Side-chain swaps in a minibinder against a BIG2 domain-containing protein

The target is a BIG2 domain-containing protein from a Gemmatimonadota bacterium.

Target sequence: MRRLSAAALLFTAACFGSLSSDPSPSGPILPEGPTTATPPPPAAPTLGPIRTLTVSAPGTLMIGGNAQVAVTARDAEGRVVPISRGQYDVFASPASVATLSDGLLLTGVSAGFVTIQAYMRDGSATTSKPVRIAP

Starting binder, 66 residues: SKLEELLKELLAIRRNMAEMEEIYREMRRRFAGKPGAKQMLENYRASMREVRRQYAEMLAEYLAAA

Modelled complex:
Amino acid sequence: MRRLSAAALLFTAACFGSLSSDPSPSGPILPEGPTTATPPPPAAPTLGPIRTLTVSAPGTLMIGGNAQVAVTARDAEGRVVPISRGQYDVFASPASVATLSDGLLLTGVSAGFVTIQAYMRDGSATTSKPVRIAP
Amino acid sequence: SKLEELLKELLAIRRNMAEMEEIYREMRRRFAGKPGAKQMLENYRASMREVRRQYAEMLAEYLAAA
């Protein structure tokens, strides 16, 4: 029975654009007049090559606890460079202390320290972070 | 008791440190000569040093309470 909703859904298209269908973008609390004339600053520079990685993970996790791990890449100027999961590897060792899933969910297994290492497959950057697993 | 639990954790960390040493030796063998291997190995040794530092702090806490 739940399969019906899928069919119904294809076409919200029904509200197609007639109208400027968007509801108003957000509360219009900004009623002031137009900003006058200072030219915009120049466009920001293009992102550079990746120079650093950072692993986001807690410093301590309890046995049986979970934490989402994230990897962020930056150029030499500190700007975030978008990366996709296929561009880097992440692993946690030793697995006897904590495991890391393909979705980067860290799970505490036994007391000790696990090291999360991340590296770009093209060799441009690598990093590590120790995590304490507490009883 | 809290002292007994701290001792159990200290013993677990001792085993953990020995396990990290074995992992480091295996990494040295498997990644010898590969691009980026030096930085990976140094990062792992830095993690081992931090674990030793935290172990020493916990041991001092245990001995002060014993």

All structures and binding effects described here are computed, and none is measured.

Step 1 applies p.Asn16Leu and p.Glu19Asn to the first helix of the starting binder, which is the parent (the best design so far). Asn16 packs against target Gly112 and Phe113 and hydrogen-bonds to the Phe113 backbone, while Glu19 touches target Pro94 and hydrogen-bonds to Ser96. The modelled interaction gets much weaker, and the parent stays. The variant has no reliable placement on the target. Leucine has no side-chain group for hydrogen bonding, and the shorter asparagine may not reach Ser96.

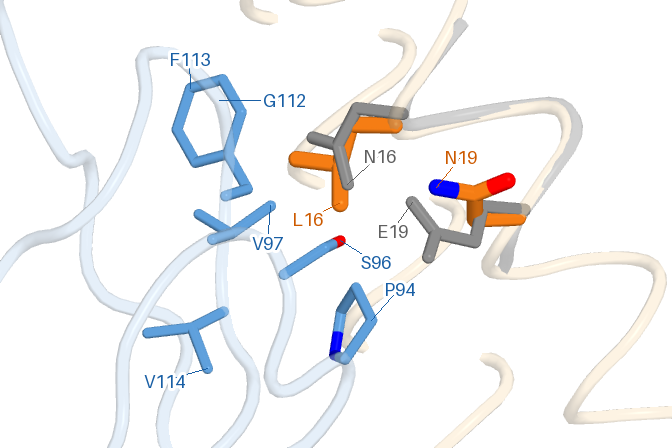
Swaps p.Asn16Leu and p.Glu19Asn overlaid on the parent's pose near target Pro94, Ser96 and Phe113, with old side chains gray, new ones orange and target residues blue. Throughout, dashed lines are the polar contacts of just the one model drawn; a bond that most other predictions lack is treated as absent in the text.

Step 2 makes p.Tyr44Ile and p.Val51Ala in the second helix, where Tyr44 lies against target Thr115 and Gln117, and Val51 against Phe113. The pair is predicted to be deleterious and is dropped. Ile44 only grazes its partners, though Ala51 still meets Phe113. The binder shifts, gaining some contacts but losing the salt bridge from its Glu9 to target Arg132 and the packing of its Ala12 and Ile13. The smaller side chains probably support the original seating less well.

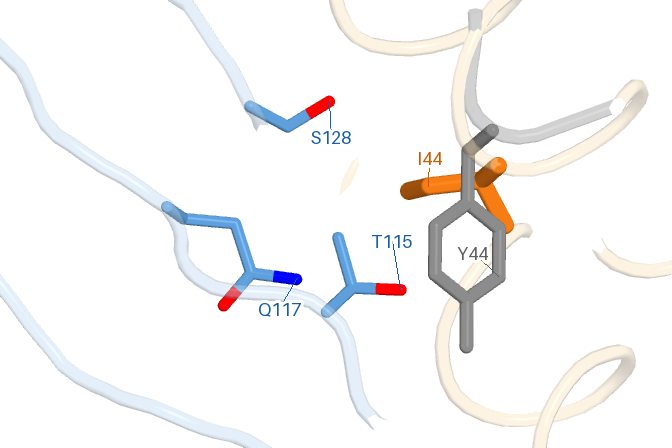
Swap p.Tyr44Ile beside target Thr115, Gln117 and Ser128, with the parent overlaid on the new pose.

Step 3 combines p.Tyr44Met with p.Ser47Asn. Both old residues touch target Thr115, with Ser47 hydrogen-bonding to it and Tyr44 also reaching Gln117. The modelled interface deteriorates, so neither swap is kept. Met44 retains only Gln117, Asn47 turns to target Ser128 and Pro130, and binder Asn43 loses its backbone hydrogen bond to Ser128. The new contacts apparently do not make up for leaving Thr115.

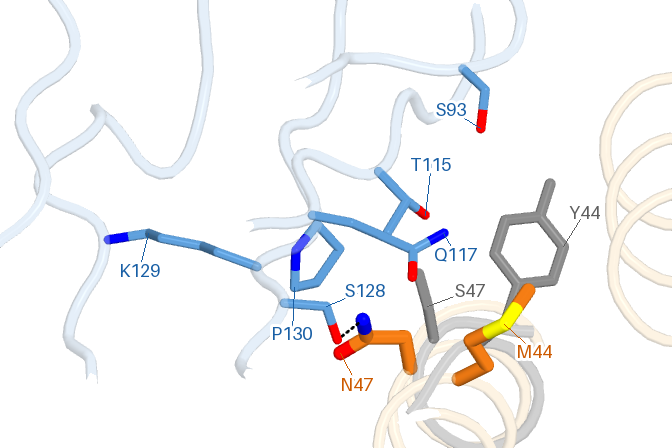
Swaps p.Ser47Asn and p.Tyr44Met near target Thr115, Gln117, Ser128 and Pro130.

In step 4, p.Ile13Val and p.Gln54Gly replace residues that pack on target Phe113, one from each helix. This is predicted to be severely damaging, and the parent stands. The binder's position becomes uncertain. Both swaps take material from around the aromatic ring, and glycine may also loosen the second helix.

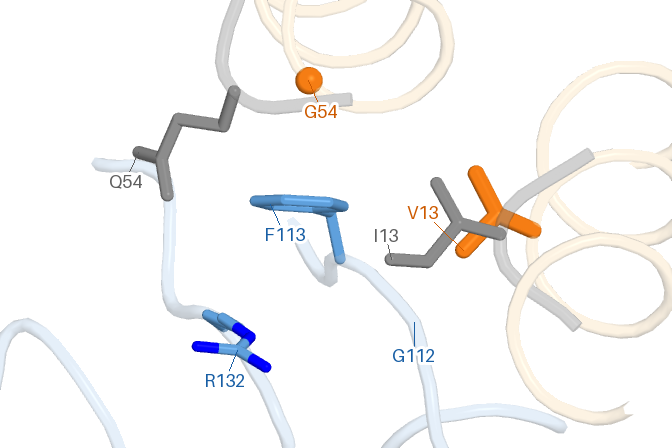
Swaps p.Ile13Val and p.Gln54Gly near target Gly112, Phe113 and Arg132.

Step 5 introduces p.Ser47Leu and p.Gln54Asn, at the serine bonded to target Thr115 and the glutamine resting on Phe113. The swaps are predicted to be very harmful and are discarded. No dependable complex emerges. Leucine puts bulk in place of a hydrogen-bonding hydroxyl, and asparagine may be too short to cover the ring.

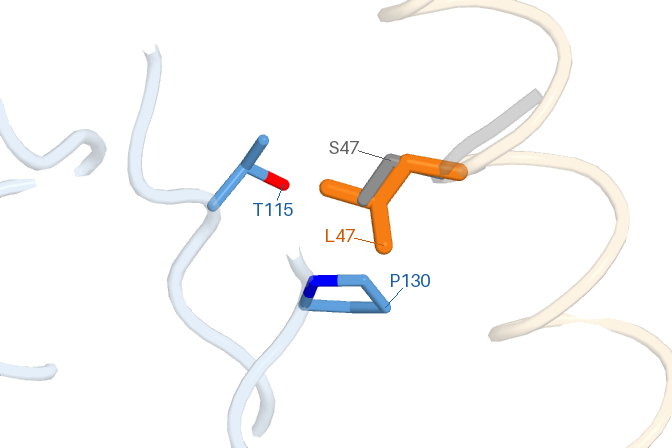
Swap p.Ser47Leu overlaid on the parent's pose beside target Thr115 and Pro130.

Step 6 tests p.Met27Thr and p.Glu50Gly. Met27, in the first helix, just brushes target Gln117, and Glu50, in the second, packs on Pro130. The modelled interaction gets weaker, leaving the parent in place. Neither new residue holds a lasting target contact, and binder Ser47 loses its hydrogen bond to Thr115. Threonine and glycine both favor helices less than the residues they replace, which might explain that indirect loss.

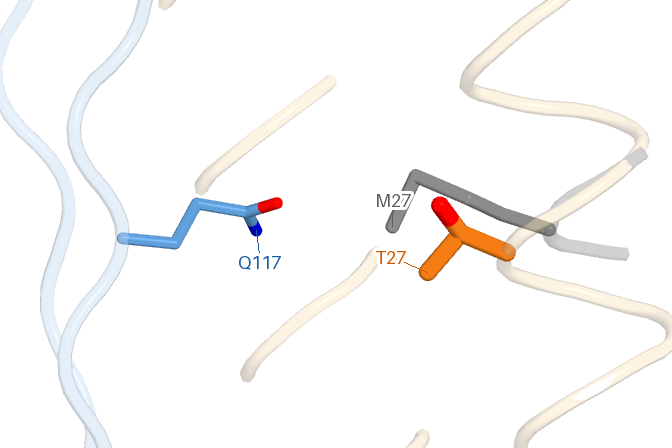
Swap p.Met27Thr beside target Gln117.

Step 7 pairs p.Asn16Glu with p.Gln54Gly. Both old residues pack on target Phe113, and Asn16 also bonds to its backbone. The modelled interface deteriorates sharply, and the variant is set aside. Its docking is unresolved. Glutamate is longer and lacks asparagine's amide hydrogen-bond donor, but p.Gln54Gly also features in step 4 and could account for much of the effect.

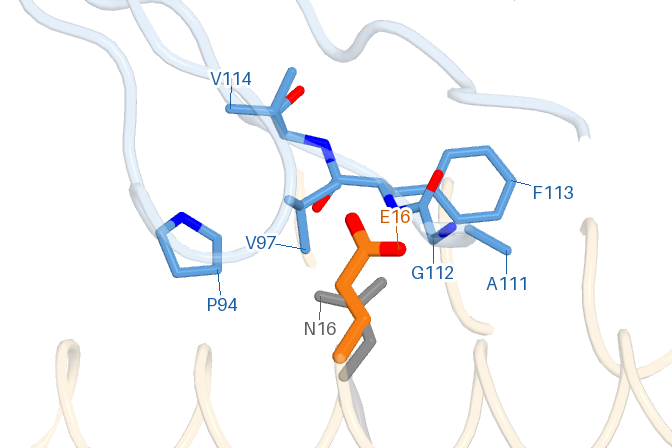
Swap p.Asn16Glu overlaid on the parent's pose near target Ala111, Gly112 and Phe113.

Step 8 brings in p.Ala12Tyr and p.Asn16Tyr, one helical turn apart. Ala12 touches target Ala111, and Asn16 sits against Gly112 and Phe113. The change is predicted to be strongly deleterious and is not adopted. No trustworthy pose is found, plausibly because two large rings cannot fit where the helix runs close to the target backbone.

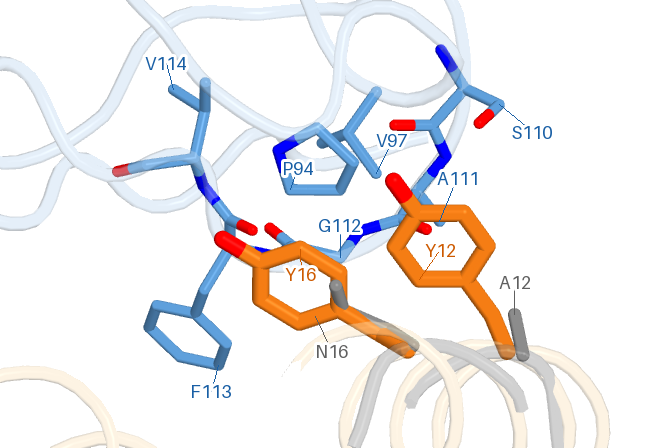
Swaps p.Asn16Tyr and p.Ala12Tyr overlaid on the parent's pose near target Ala111, Gly112 and Phe113.

Step 9 makes p.Gln39Ser and p.Met58Tyr toward opposite ends of the binder's contact surface. Gln39 packs on target Thr126, and Met58 lightly touches Arg132. Together they are predicted to be highly damaging, so the parent remains. The variant cannot be placed with confidence, and these modest contacts do not explain so large an effect.

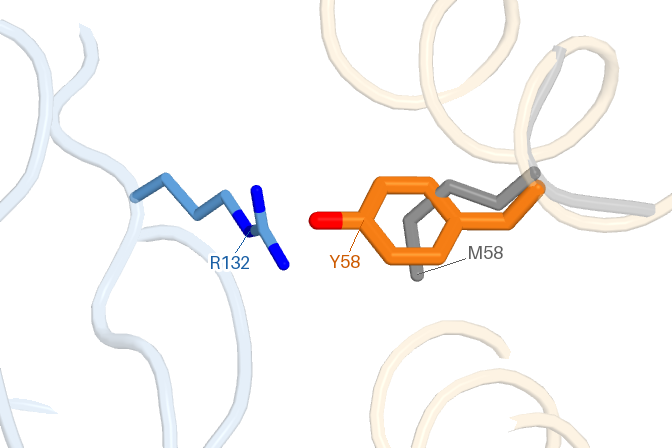
Swap p.Met58Tyr overlaid on the parent's pose beside target Arg132.

Step 10 consists of p.Met40Pro and p.Ser47Tyr. Met40 packs on target Tyr119 and hydrogen-bonds through its backbone to Gln117, while Ser47 bonds to Thr115. The modelled interaction gets far weaker, and both swaps are dropped. The complex has no well-defined arrangement. Proline may distort the second helix, and tyrosine probably overfills the serine's space.

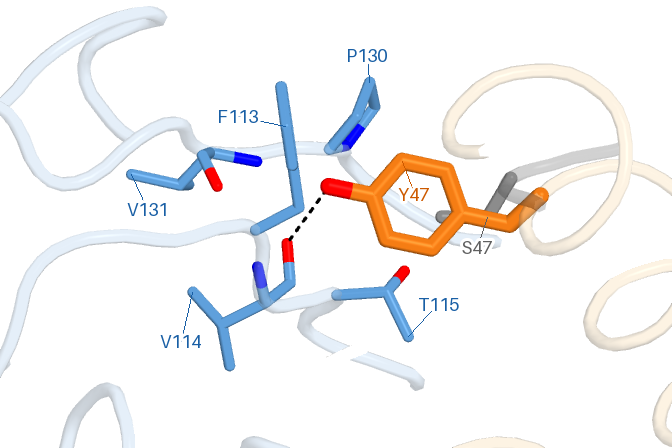
Swap p.Ser47Tyr near target Phe113, Thr115 and Pro130.

In step 11 the swaps are p.Ile13His and p.Asn43Gln. Ile13 rests on target Phe113, and the Asn43 backbone hydrogen-bonds to Ser128. The result is predicted to be very harmful, and the parent is retained. No reliable binding mode appears. Since glutamine could in principle make the same backbone bond, the likelier cause is a polar histidine replacing a hydrophobic contact, though the two effects are not separated.

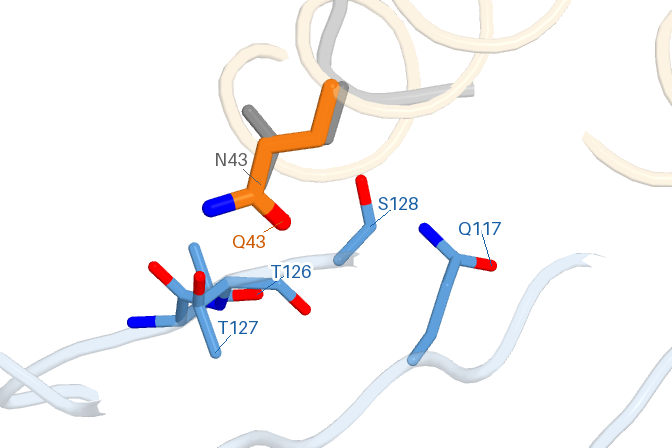
Swap p.Asn43Gln overlaid on the parent's pose near target Gln117, Thr126 and Ser128.

Step 12 applies p.Ser47Pro and p.Val51Ala to the residues contacting target Thr115 and Phe113, respectively. The modelled interface deteriorates greatly, and neither is carried forward. The binder's placement is left in doubt. Ala51 is compatible with a defined pose in step 2, so suspicion falls on proline, which removes the hydroxyl and interrupts the helix's own hydrogen bonding.

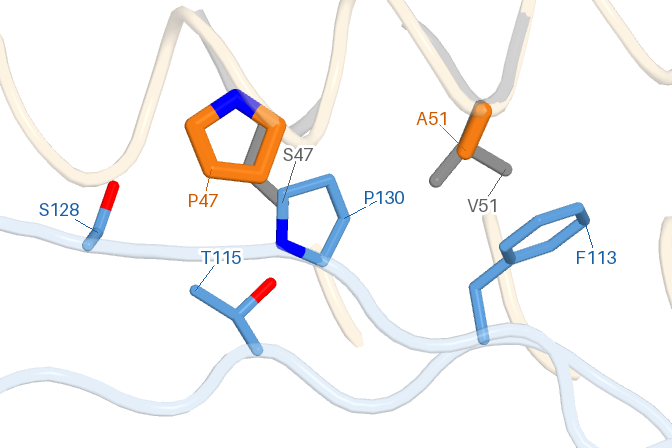
Swaps p.Ser47Pro and p.Val51Ala overlaid on the parent's pose near target Phe113, Thr115 and Pro130.

Step 13 tries p.Val51Asp and p.Met58Asn, where Val51 packs on target Phe113 and Met58 skims Arg132. The pair is predicted to be severely deleterious, and the parent is unchanged. The variant finds no convincing position. A charged carboxylate is probably a poor substitute for valine against a phenyl ring.

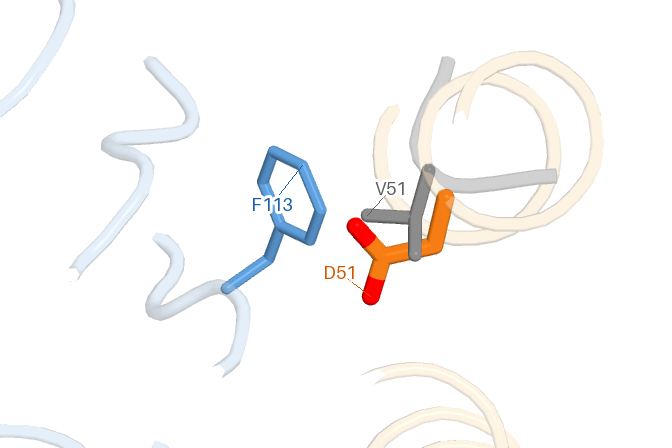
Swap p.Val51Asp overlaid on the parent's pose beside target Phe113.

Step 14 makes p.Lys34Arg and p.Gly36Asn in the loop between the helices, where neither old residue has a consistent target contact. The modelled interaction gets stronger, and this variant becomes the parent. Arg34 packs on target Tyr119, and Asn36 on Gly123 and Thr126. Binder Phe31, Pro35 and Met40 also pick up target Phe91, Gly123 and Thr126, respectively, although Asn43 loses its bond to Ser128. The gain likely comes from drawing the loop into the interface, with neither swap's share isolated.

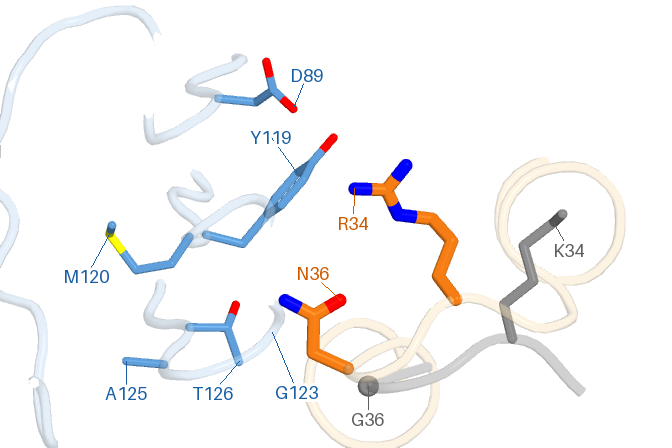
Swaps p.Gly36Asn and p.Lys34Arg near target Tyr119, Gly123 and Thr126.

Step 15 introduces p.Asn16Arg and p.Glu19Asp, at the residues that hydrogen-bond to the target's Phe113 backbone and to Ser96. This is predicted to be highly damaging, so the step 14 design remains the parent. No credible pose results. Arginine is probably too long for the close approach at position 16, and aspartate may fall short of Ser96.

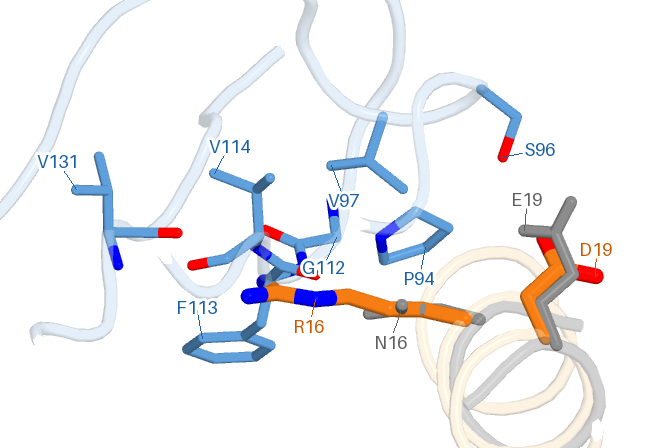
Swaps p.Asn16Arg and p.Glu19Asp overlaid on the parent's pose near target Pro94, Ser96 and Phe113.

Step 16 combines p.Glu19Tyr with p.Phe31Trp in the first helix. Glu19 contacts target Pro94 and Ser96, and Phe31 packs on Phe91. The swaps are predicted to be beneficial, and both pass into the new parent. Tyr19 keeps Pro94 but trades Ser96 for packing on target Ala7 and a hydrogen bond to its backbone, while Trp31 stays on Phe91. The pose shifts, with binder Asn43, Glu50 and Met58 engaging target Ser128, Pro130 and Arg132 as Ile23 and Pro35 leave Ser93 and Gly123. The larger rings may offer more packing surface, but either could be responsible.

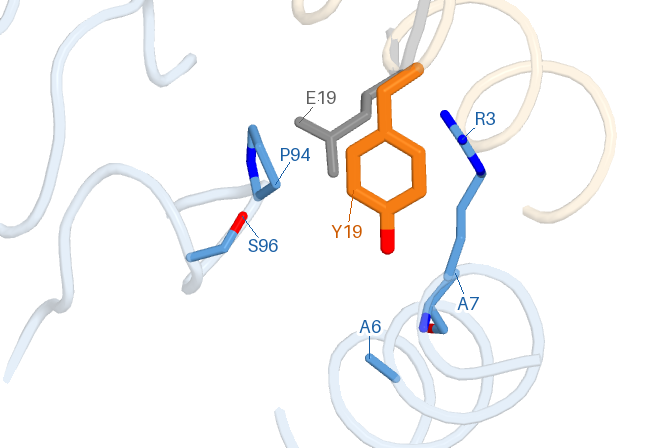
Swap p.Glu19Tyr near target Ala7, Pro94 and Ser96, with the previous binder overlaid on the new pose.

Step 17 joins the reversion p.Tyr19Glu to p.Met40Phe. Tyr19 touches target Ala7 and Pro94, while Met40 packs on Tyr119 and Thr126 and bonds through its backbone to Gln117. The modelled interface improves, making this variant the parent. Glu19 recovers Ser96, and Phe40 keeps the methionine's contacts while adding packing on target Phe91 and Gln117. In the shifted pose, binder Met20 reaches Pro94, Trp31 reaches Tyr119, and the Pro35 backbone bonds to Tyr119, while the contacts just gained by Asn43, Glu50 and Met58 lapse. Phe40 plausibly completes an aromatic cluster with Trp31 and target Phe91 and Tyr119, though the reversion may also contribute.

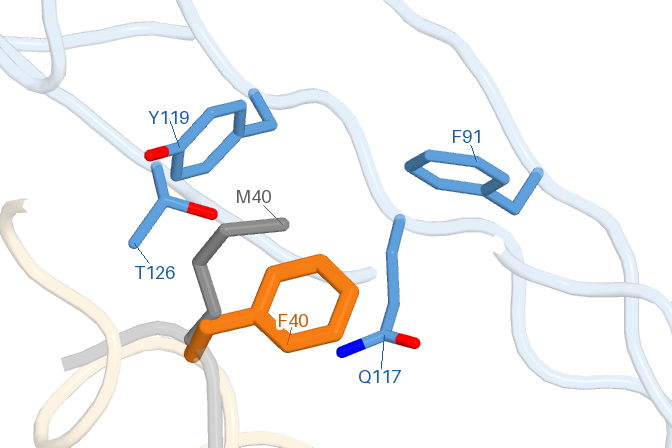
Swap p.Met40Phe among target Phe91, Gln117, Tyr119 and Thr126.

Step 18 makes p.Arg30Val and p.Phe40Ile. Arg30, in the first helix, has no persistent target contact, whereas Phe40 touches target Phe91, Gln117, Tyr119 and Thr126. The modelled interaction gets much weaker, and the parent is kept. Val30 also stays clear of the target, and Ile40 retains only Tyr119. Binder Asn43 gains a hydrogen bond to Thr126, but Met20 leaves Pro94, Trp31 leaves Phe91, and Pro35 loses its bond to Tyr119. A short, branched side chain at position 40 seems unable to hold the cluster together.

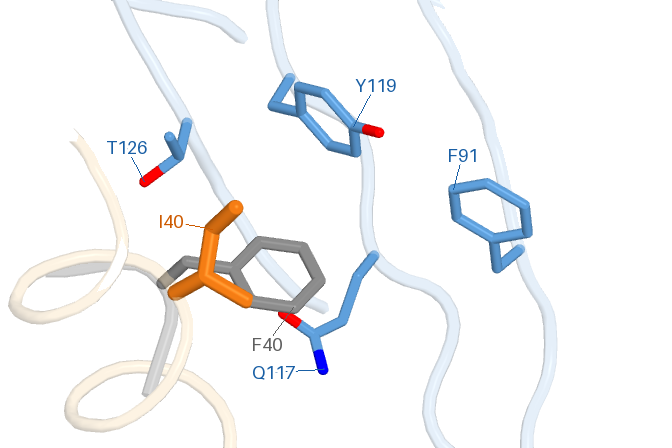
Swap p.Phe40Ile among target Phe91, Gln117, Tyr119 and Thr126.

Step 19 tests p.Pro35Ser and p.Gln54Lys. Pro35 packs on target Gly123 and bonds through its backbone to Tyr119, and Gln54 lies on Phe113. The combination is predicted to be harmful and is not retained. Ser35 preserves the backbone bond but loses Gly123, while Lys54 still packs on Phe113. Removing proline may loosen the loop, although a cost from lysine's charge cannot be excluded.

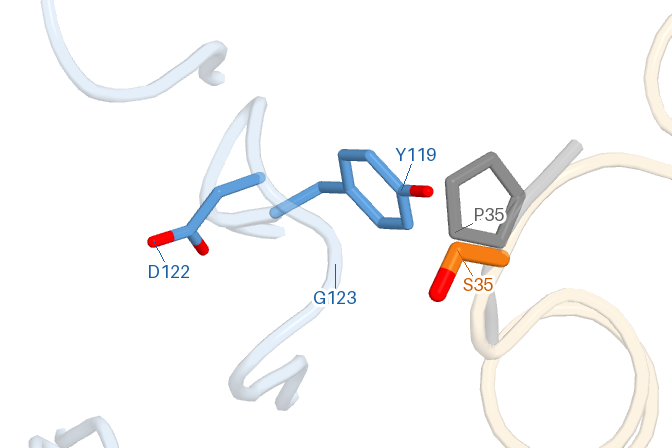
Swap p.Pro35Ser near target Tyr119, Asp122 and Gly123.

The best design overall comes from step 17. It differs from the start by p.Phe31Trp, p.Lys34Arg, p.Gly36Asn and p.Met40Phe, and its modelled interaction is far stronger, with a confidently predicted interface.

Final binder: SKLEELLKELLAIRRNMAEMEEIYREMRRRWAGRPNAKQFLENYRASMREVRRQYAEMLAEYLAAA

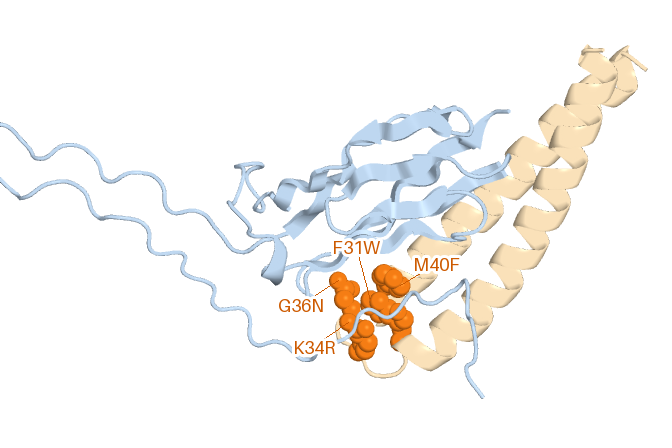
The whole final complex, with the target pale blue, the binder pale orange and side chains that differ from the start as orange spheres.

The predictions favor a binder that covers two aromatic patches on the target's strands, although paired swaps make each position's role an inference. Around target Phe113, they favor hydrophobic Ile13 and Val51, the long neutral Gln54, and a compact Asn16 that bonds to the target backbone. Beside these, a small Ala12 meets target Ala111 and Glu9 forms a salt bridge with Arg132. At target Phe91 and Tyr119, they favor large aromatic side chains, Trp31 and Phe40, next to a loop whose Pro35 and Asn36 reach Gly123. That loop also carries Arg34, which is not among the steady contacts of the final complex.

Between the patches, the predictions favor a small hydroxyl at binder position 47 and tyrosine at 44, both against target Thr115. Position 19 accommodates glutamate or tyrosine at target Pro94, with glutamate also bonding to Ser96. They weigh against shrinking the side chains around Phe113 or placing aspartate against it, adding bulk at binder positions 12, 16 or 47, using isoleucine at 40, and putting proline or glycine into the contact face of the second helix.